The binder covered a surface of Bacillus velezensis ribosome-binding factor A that ran from a hydrophobic patch of strands and loops to a helix bearing aliphatic side chains among charged ones.

Target sequence: MRANRVGEQMKKELGDIISRKLKDPRIGFLTVTDVRVSGDLQIAKVYISVLGGEKKKEEALKGLEKAKGFIRSEIGSRIRLRKTPELEFEFDESIEYGNRIETLIHELHSDKPSE

Starting minibinder sequence: MSEAERLYVEWKADLEYAERRFSDLSELYEALRKKGKRYEKDIKNAEKRMRVLENFMRQYREALRDLEAEIARERAQ

Folding the sequences together gives this model.
């Protein structure tokens, strides 16, 4: 209940903070896809997606970890909580093109008339 | 080739890739909506992926405009 509302607000604020912080070309581009806050508001799991392969994922995570203190401080100033949750960054595995979606796209293109 | 020009080429390719993926997902989304409730989970998955790609495309377009301005300044010197 309250954790859900905090998570939604954090998703909006983190999206803004990270886009401003990550204009650095070495970090790349990120999307915050979900934020799940624990019921005791101690931990916020921040799910991210990047466009690109494993190397870009590693660089993005490294950049987020280096910036974690700054990001947490920015969240604290934007969302008035007694204690700002600790941030844990994870990749959103549900966003990857899984075998099913890619299979469906392939089937769609195989059934369509050629250009 | 300057660093800004190198980044422009790289990020332009990333944007074009995202646009192709969005187009594929959009076609799939429309096709699946015609097939009914059996594909409801796939429809929702495609929508989520499309929203993420839209955000990437927005970010890349903004970054590319900034790079275009930087490259223009470099060439004016």
């Amino acid at each position: 209940m309250r954790a859900n509302r905090v998570g939604e607000q954090m998703k909006k604020e983190l999206g803004d903070i990270i886009s401003r912080k990550l204009k650095d070309p070495r970090i790349g581009f990120l999307t915050v896809t979900d934020v799940r806050v624990s019921g005791d508001l101690q931990i916020a799991k921040v799910y991210i997606s990047v466009l690109g392969g494993e190397k870009k994922k590693e660089e993005a995570l490294k950049g987020l970890e280096k910036a974690k203190g700054f990001i947490r401080s920015e969240i604290g100033s934007r969302i008035r909580l007694r204690k700002t949750p600790e941030l844990e960054f994870e990749f959103d595995e549900s966003i990857e093109y899984g075998n099913r979606i890619e299979t469906l796209i392939h089937e769609l293109h195989s059934d369509k008339p050629s250009e | 080739m300057s660093e800004a020009e190198r980044l422009y080429v790289e990020w332009k390719a990333d944007l074009e890739y995202a646009e192709r993926r969005f187009s594929d997902l959009s076609e799939l989304y429309e096709a699946l909506r015609k097939k009914g409730k059996r594909y409801e989970k796939d429809i929702k998955n495609a929508e989520k992926r499309m929203r993420v790609l839209e955000n990437f495309m927005r970010q890349y377009r903004e970054a590319l405009r900034d790079l275009e301005a930087e490259i223009a300044r470099e060439r004016a010197q």

Two binder helices spanned this surface. Binder Trp11, Phe56 and Tyr60 gathered at the patch around target Phe29 and Leu51, while binder Leu28 lay against target Ile101, Leu104 and Ile105. All structures and binding outcomes here were computed, and none was measured experimentally.

## Candidate 1

The pair p.Asp42Ala/p.Gln59Phe was predicted to impair binding severely. Binder Asp42 had formed a salt bridge with target Arg100, and Gln59 a hydrogen bond to the target's Leu30 backbone. Neither new side chain could do likewise, a plausible cause, although the binder could not be placed reliably.

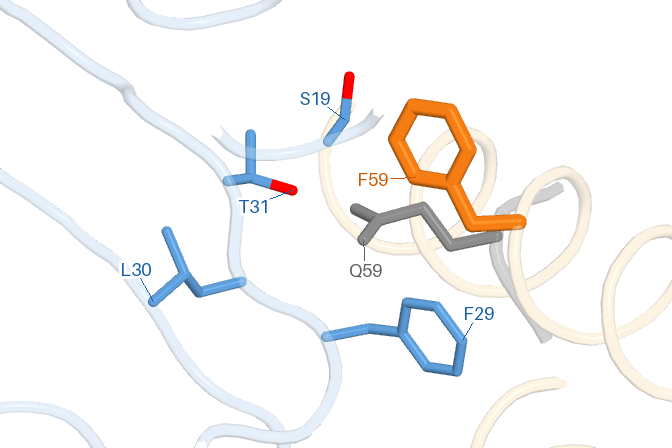
Replacement p.Gln59Phe, old side chain gray and new orange, with target residues including Phe29, Leu30 and Thr31 in blue. Each close-up shows one of several predicted models, with close polar atoms joined by dashes; only those that persist from model to model count as bonds in the text.

## Candidate 2

With p.Leu28Trp/p.Gln59Tyr/p.Tyr60Trp, the design scored far below the start. Binder Leu28 had nestled against the target helix, and Gln59 and Tyr60 against target Phe29. Larger aromatics may have crowded both areas, but no trustworthy arrangement emerged to show it.

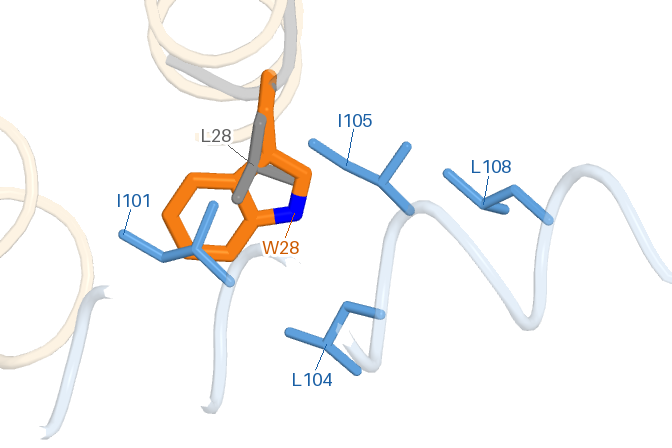
Replacement p.Leu28Trp beside target Ile101, Leu104, Ile105 and Leu108.

## Candidate 3

The modelled interface deteriorated from the start with p.Glu10Asp/p.Asp14Ala. Both original binder acids had paired with target Lys56. The shorter Asp10 made no lasting contact and Ala14 touched target Phe29 instead, so lost charge pairing may have contributed.

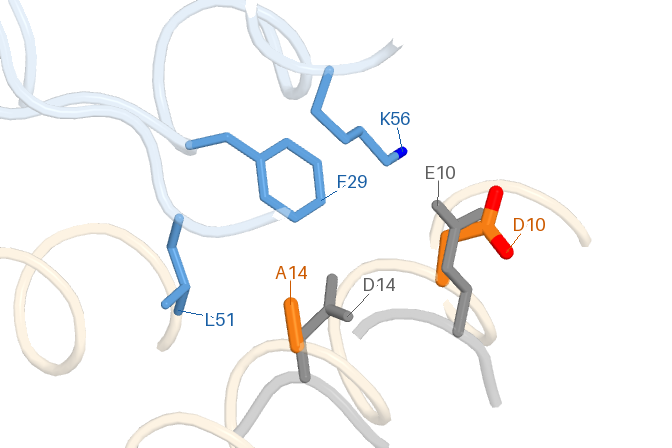
Replacements p.Glu10Asp/p.Asp14Ala with target Phe29, Leu51 and Lys56.

## Candidate 4

The pair p.Trp11Tyr/p.Tyr60Leu was predicted to strengthen binding and gave the best design so far. Both binder positions still met target Phe29, and Leu60 kept the contact with target Leu51. Smaller side chains perhaps fitted this patch more comfortably, even though binder Asp14 lost its salt bridge to target Lys56.

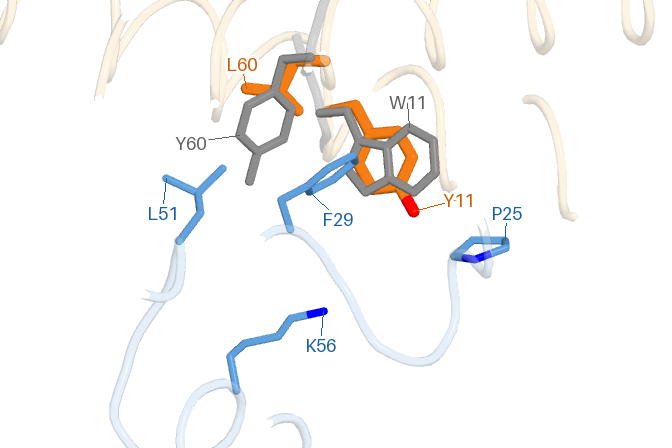
Replacements p.Trp11Tyr/p.Tyr60Leu near target Phe29 and Leu51.

## Candidate 5

Carrying p.Asn45Gln/p.Lys48Gln/p.Val52Ser, the binder was predicted to bind more weakly than candidate 4. Its Lys48 had engaged target Asp92, Ser94 and Ile95, whereas neutral Gln48 held no steady partner. Binder Ser52 also gave up valine's packing against target Thr31 and Ile95. These losses probably outweighed Gln45's added contact with target Tyr97.

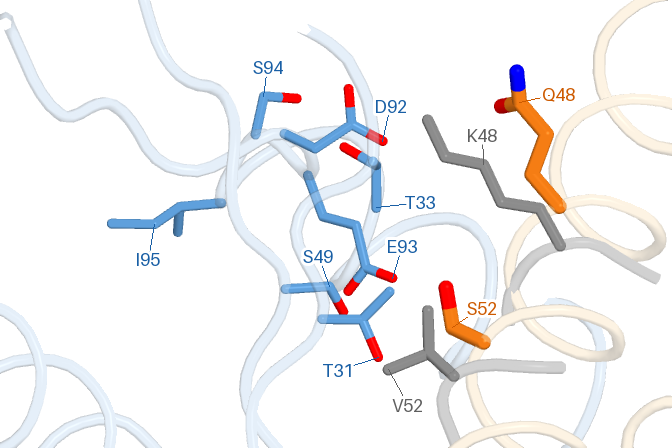
Replacements p.Lys48Gln/p.Val52Ser with target Thr31, Asp92, Ser94 and Ile95.

## Candidate 6

The combination p.Arg49His/p.Leu60Tyr scored below candidate 4. Binder His49 still touched target Ile95, but lacked arginine's reach to Ile101 and its hydrogen bonds to the Ser94 and Ile95 backbone. Binder Tyr60 kept leucine's partners while undoing part of the earlier successful pair, so either replacement could have been responsible.

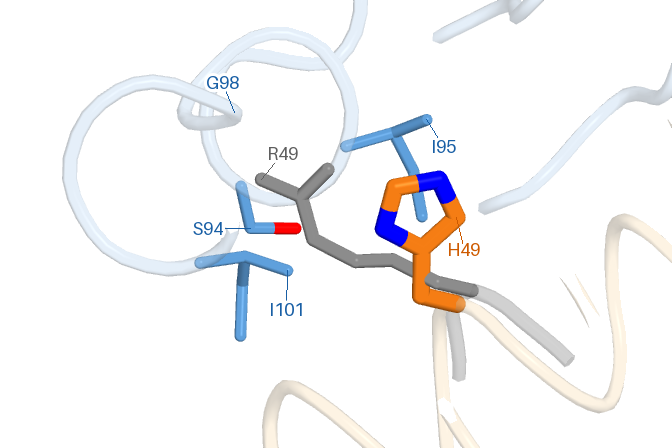
Replacement p.Arg49His beside target Ser94, Ile95 and Ile101.

## Candidate 7

Together, p.Asn45Gln/p.Asn55Asp/p.Leu60Tyr were predicted to weaken binding relative to candidate 4. Binder Gln45 gained a hydrogen bond to the target's Ser94 backbone, Asp55 kept one to target Thr31, and Tyr60 retained leucine's partners. These contacts did not explain the decline, although a second setback involving Tyr60 suggested that leucine suited that position better.

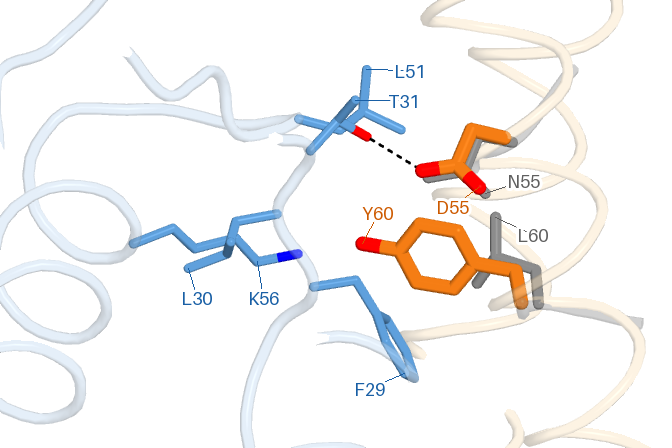
Replacements p.Asn55Asp/p.Leu60Tyr near target Phe29, Thr31 and Leu51.

## Candidate 8

With p.Arg21Tyr/p.Asp42Ile, the modelled interface deteriorated from candidate 4. Binder Arg21 and Asp42 had formed salt bridges with target Glu102 and Arg100, respectively. Tyrosine now leaned on target Ile105 and isoleucine on Leu104, apparently a poor exchange for complementary charges along this helix.

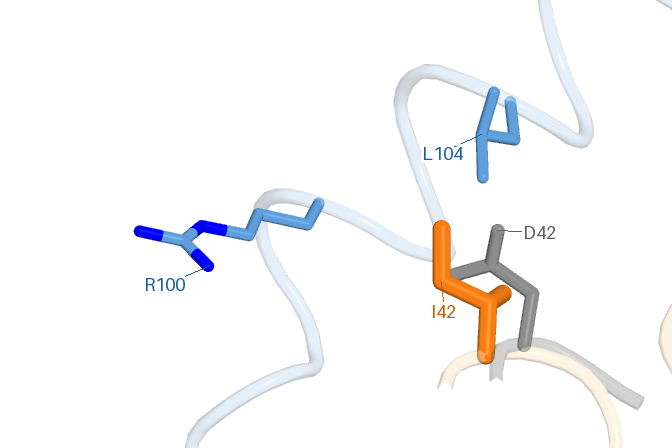
Replacement p.Asp42Ile with target Arg100 and Leu104.

## Candidate 9

The set p.Asp24Glu/p.Leu25Val/p.Arg49Gln scored about level with candidate 4 and was not kept. Binder Glu24 and Val25 only grazed target Ile105, while Gln49 retained target Ile101 but lost arginine's hydrogen bonds to the backbone. Those bonds therefore seemed dispensable here.

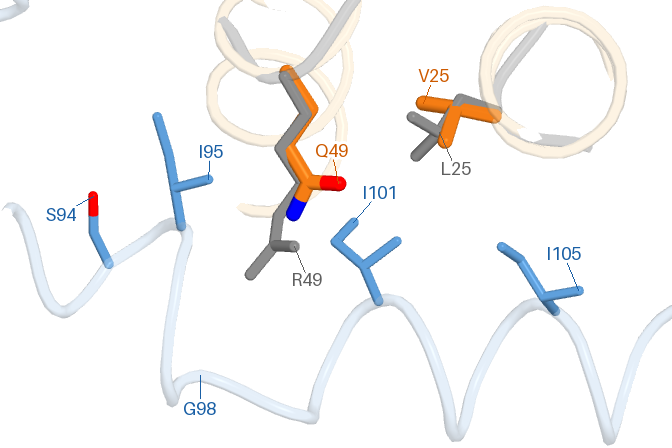
Replacements p.Leu25Val/p.Arg49Gln near target Ile95, Ile101 and Ile105.

## Candidate 10

A binder bearing p.Asp42Trp/p.Phe56Tyr was predicted to bind far more weakly than candidate 4. Its Phe56 had sat among target Phe29, Leu30, Ser49, Val50 and Leu51, where an added hydroxyl might be hard to bury. Tryptophan also could not replace the salt bridge to target Arg100. With no dependable model of the complex, both explanations remained tentative.

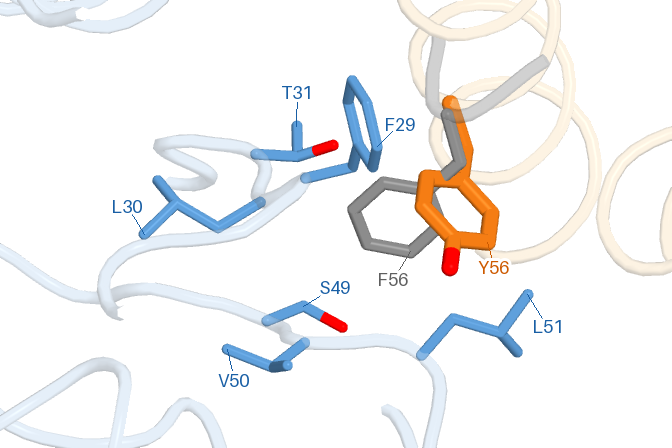
Replacement p.Phe56Tyr among target Phe29, Leu30, Ser49, Val50 and Leu51.

## Candidate 11

Predicted binding was essentially unchanged by p.Lys37Pro/p.Asn45Gln/p.Arg49His, leaving candidate 4 the best design so far. Binder position 37, in a loop, had no persistent target contact before or after. Gln45 still met target Ile101, and His49 this time preserved arginine's contacts except the hydrogen bond to the target's Ile95 backbone.

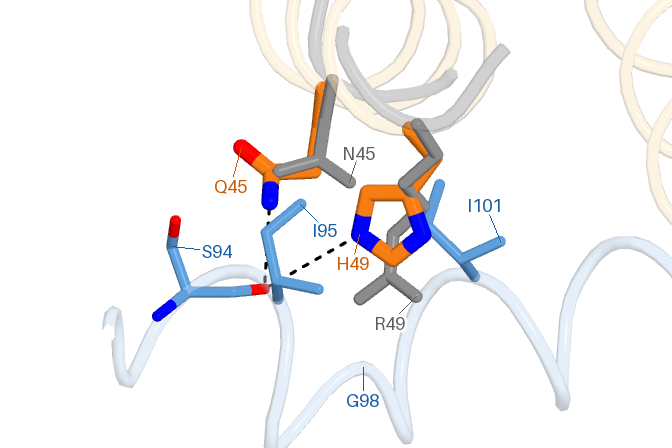
Replacements p.Asn45Gln/p.Arg49His beside target Ser94, Ile95 and Ile101.

## Candidate 12

The pair p.Phe56Trp/p.Leu60Gln scored far below candidate 4. Of phenylalanine's partners, binder Trp56 kept only target Phe29, and polar Gln60 lost hold of the patch altogether. Binder Asn55 also lost its hydrogen bond to target Thr31. An oversized ring and a missing hydrophobic neighbour probably unsettled this end of the interface.

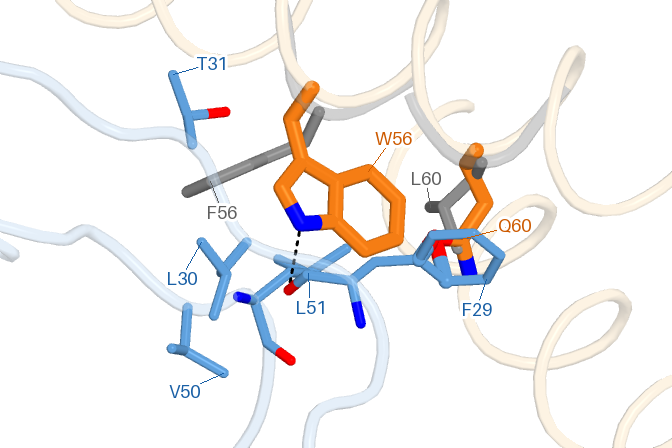
Replacements p.Phe56Trp/p.Leu60Gln near target Phe29, Leu30 and Leu51, with the old binder laid onto the new pose.

## Candidate 13

With p.Ala18Gln/p.Asn55Ser, the binder was predicted to bind more tightly than candidate 4, and both replacements were carried forward. Binder Gln18 reached target Leu51, which alanine had not. Ser55 kept the hydrogen bond to target Thr31 and also packed against it. Either added contact could have supplied the gain.

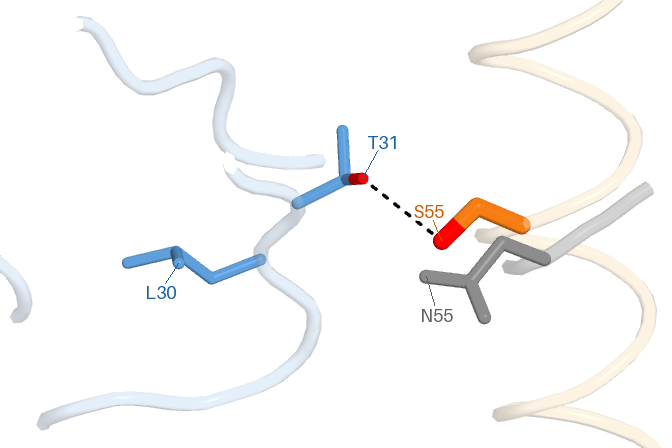
Replacement p.Asn55Ser beside target Leu30 and Thr31.

## Candidate 14

The modelled interface improved over candidate 13 with p.Lys37Pro/p.Asn45Gln/p.Leu53Ala, making this the best design so far. Binder Gln45 added a hydrogen bond to the target's Ser94 backbone, while positions 37 and 53 remained without stable target contacts. Binder Arg49 switched a backbone hydrogen bond from target Ile95 to Gly98 and paired with Glu102, and binder Asp14 took over from Gln18 against target Leu51. Pro37 and Gln45 had appeared before without a gain, so Ala53 or the combination may have mattered.

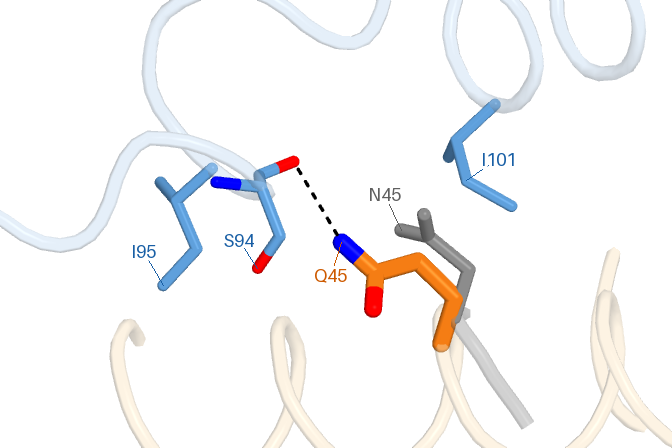
Replacement p.Asn45Gln with target Ser94, Ile95 and Ile101.

## Candidate 15

Introducing p.Tyr11Glu/p.Phe56Ile was predicted to weaken binding greatly against candidate 14. Binder Ile56 kept target Phe29, Leu30 and Leu51 but no longer reached Ser49 or Val50, suggesting that a branched side chain could not fill the ring's place. Binder Glu11 still touched target Phe29, though a charge beside that nonpolar ring may also have been costly.

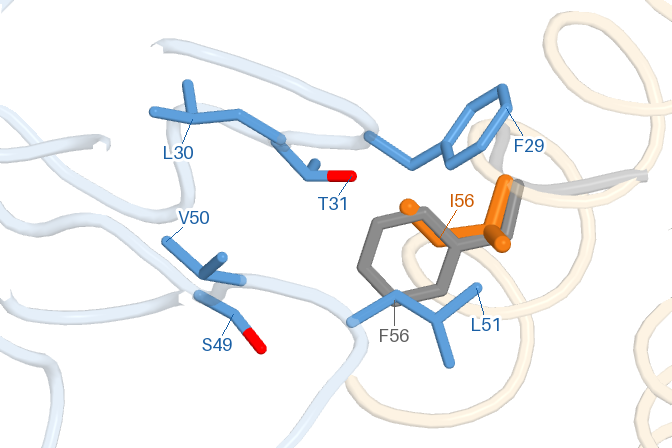
Replacement p.Phe56Ile among target Phe29, Leu30, Ser49, Val50 and Leu51.

## Candidate 16

The design with p.Ser23Ala/p.Arg49His scored about the same as candidate 14 and was not adopted. Binder position 23 had no regular target partner in either form. His49 held target Ser94, Ile95 and Ile101 but lost Gly98 and Glu102, suggesting that arginine's extra polar contacts contributed little.

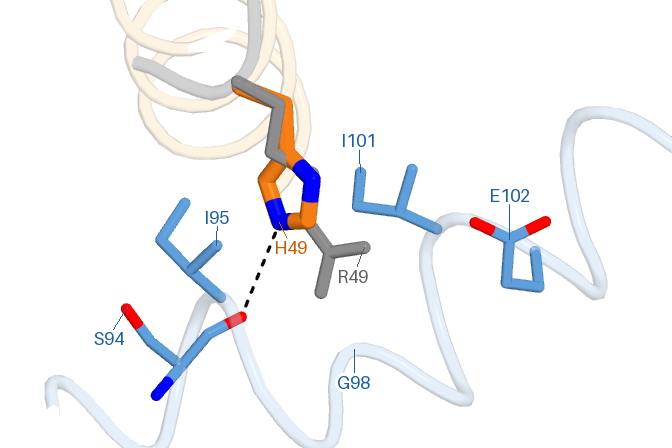
Replacement p.Arg49His near target Ser94, Ile95, Gly98, Ile101 and Glu102.

## The final design and what the predictions favored

Candidate 14 was the best overall and scored far above the start, with a confidently modelled interface. It carried p.Trp11Tyr/p.Ala18Gln/p.Lys37Pro/p.Asn45Gln/p.Leu53Ala/p.Asn55Ser/p.Tyr60Leu.

Final sequence: MSEAERLYVEYKADLEYQERRFSDLSELYEALRKKGPRYEKDIKQAEKRMRVAESFMRQLREALRDLEAEIARERAQ

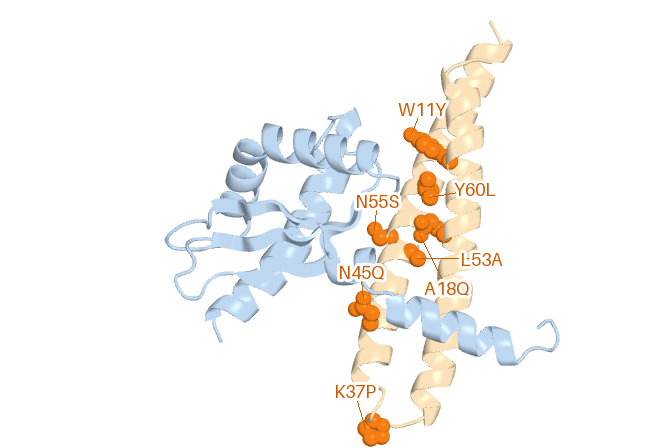
The whole final complex, with the target pale blue, the binder pale orange and side chains that differ from the start as orange spheres.

Because replacements always came in groups, preferences at single positions remained inferences. At the target's Phe29 and Leu51 patch, the predictions favored fitted hydrophobic packing over bulk: binder Phe56, supported by Leu60 and Tyr11. Beside it, they favored hydrogen bonds from binder Ser55 to target Thr31 and from binder Gln59 to the target's Leu30 backbone.

Along the target helix, the favored design kept aliphatic Leu28, with binder Arg21 and Asp42 opposite target Glu102 and Arg100. Nearby, binder Lys48 paired with target Asp92 and binder Gln45 bonded to the target backbone, while position 49 appeared to tolerate histidine or glutamine.

The predictions argued against stripping the binder's charges at positions 21, 42 and 48, placing large aromatics at 28 and 59, or putting glutamate at 11 or glutamine at 60. Above all, they favored keeping Phe56: every candidate with tyrosine, tryptophan or isoleucine there was predicted to bind far more weakly.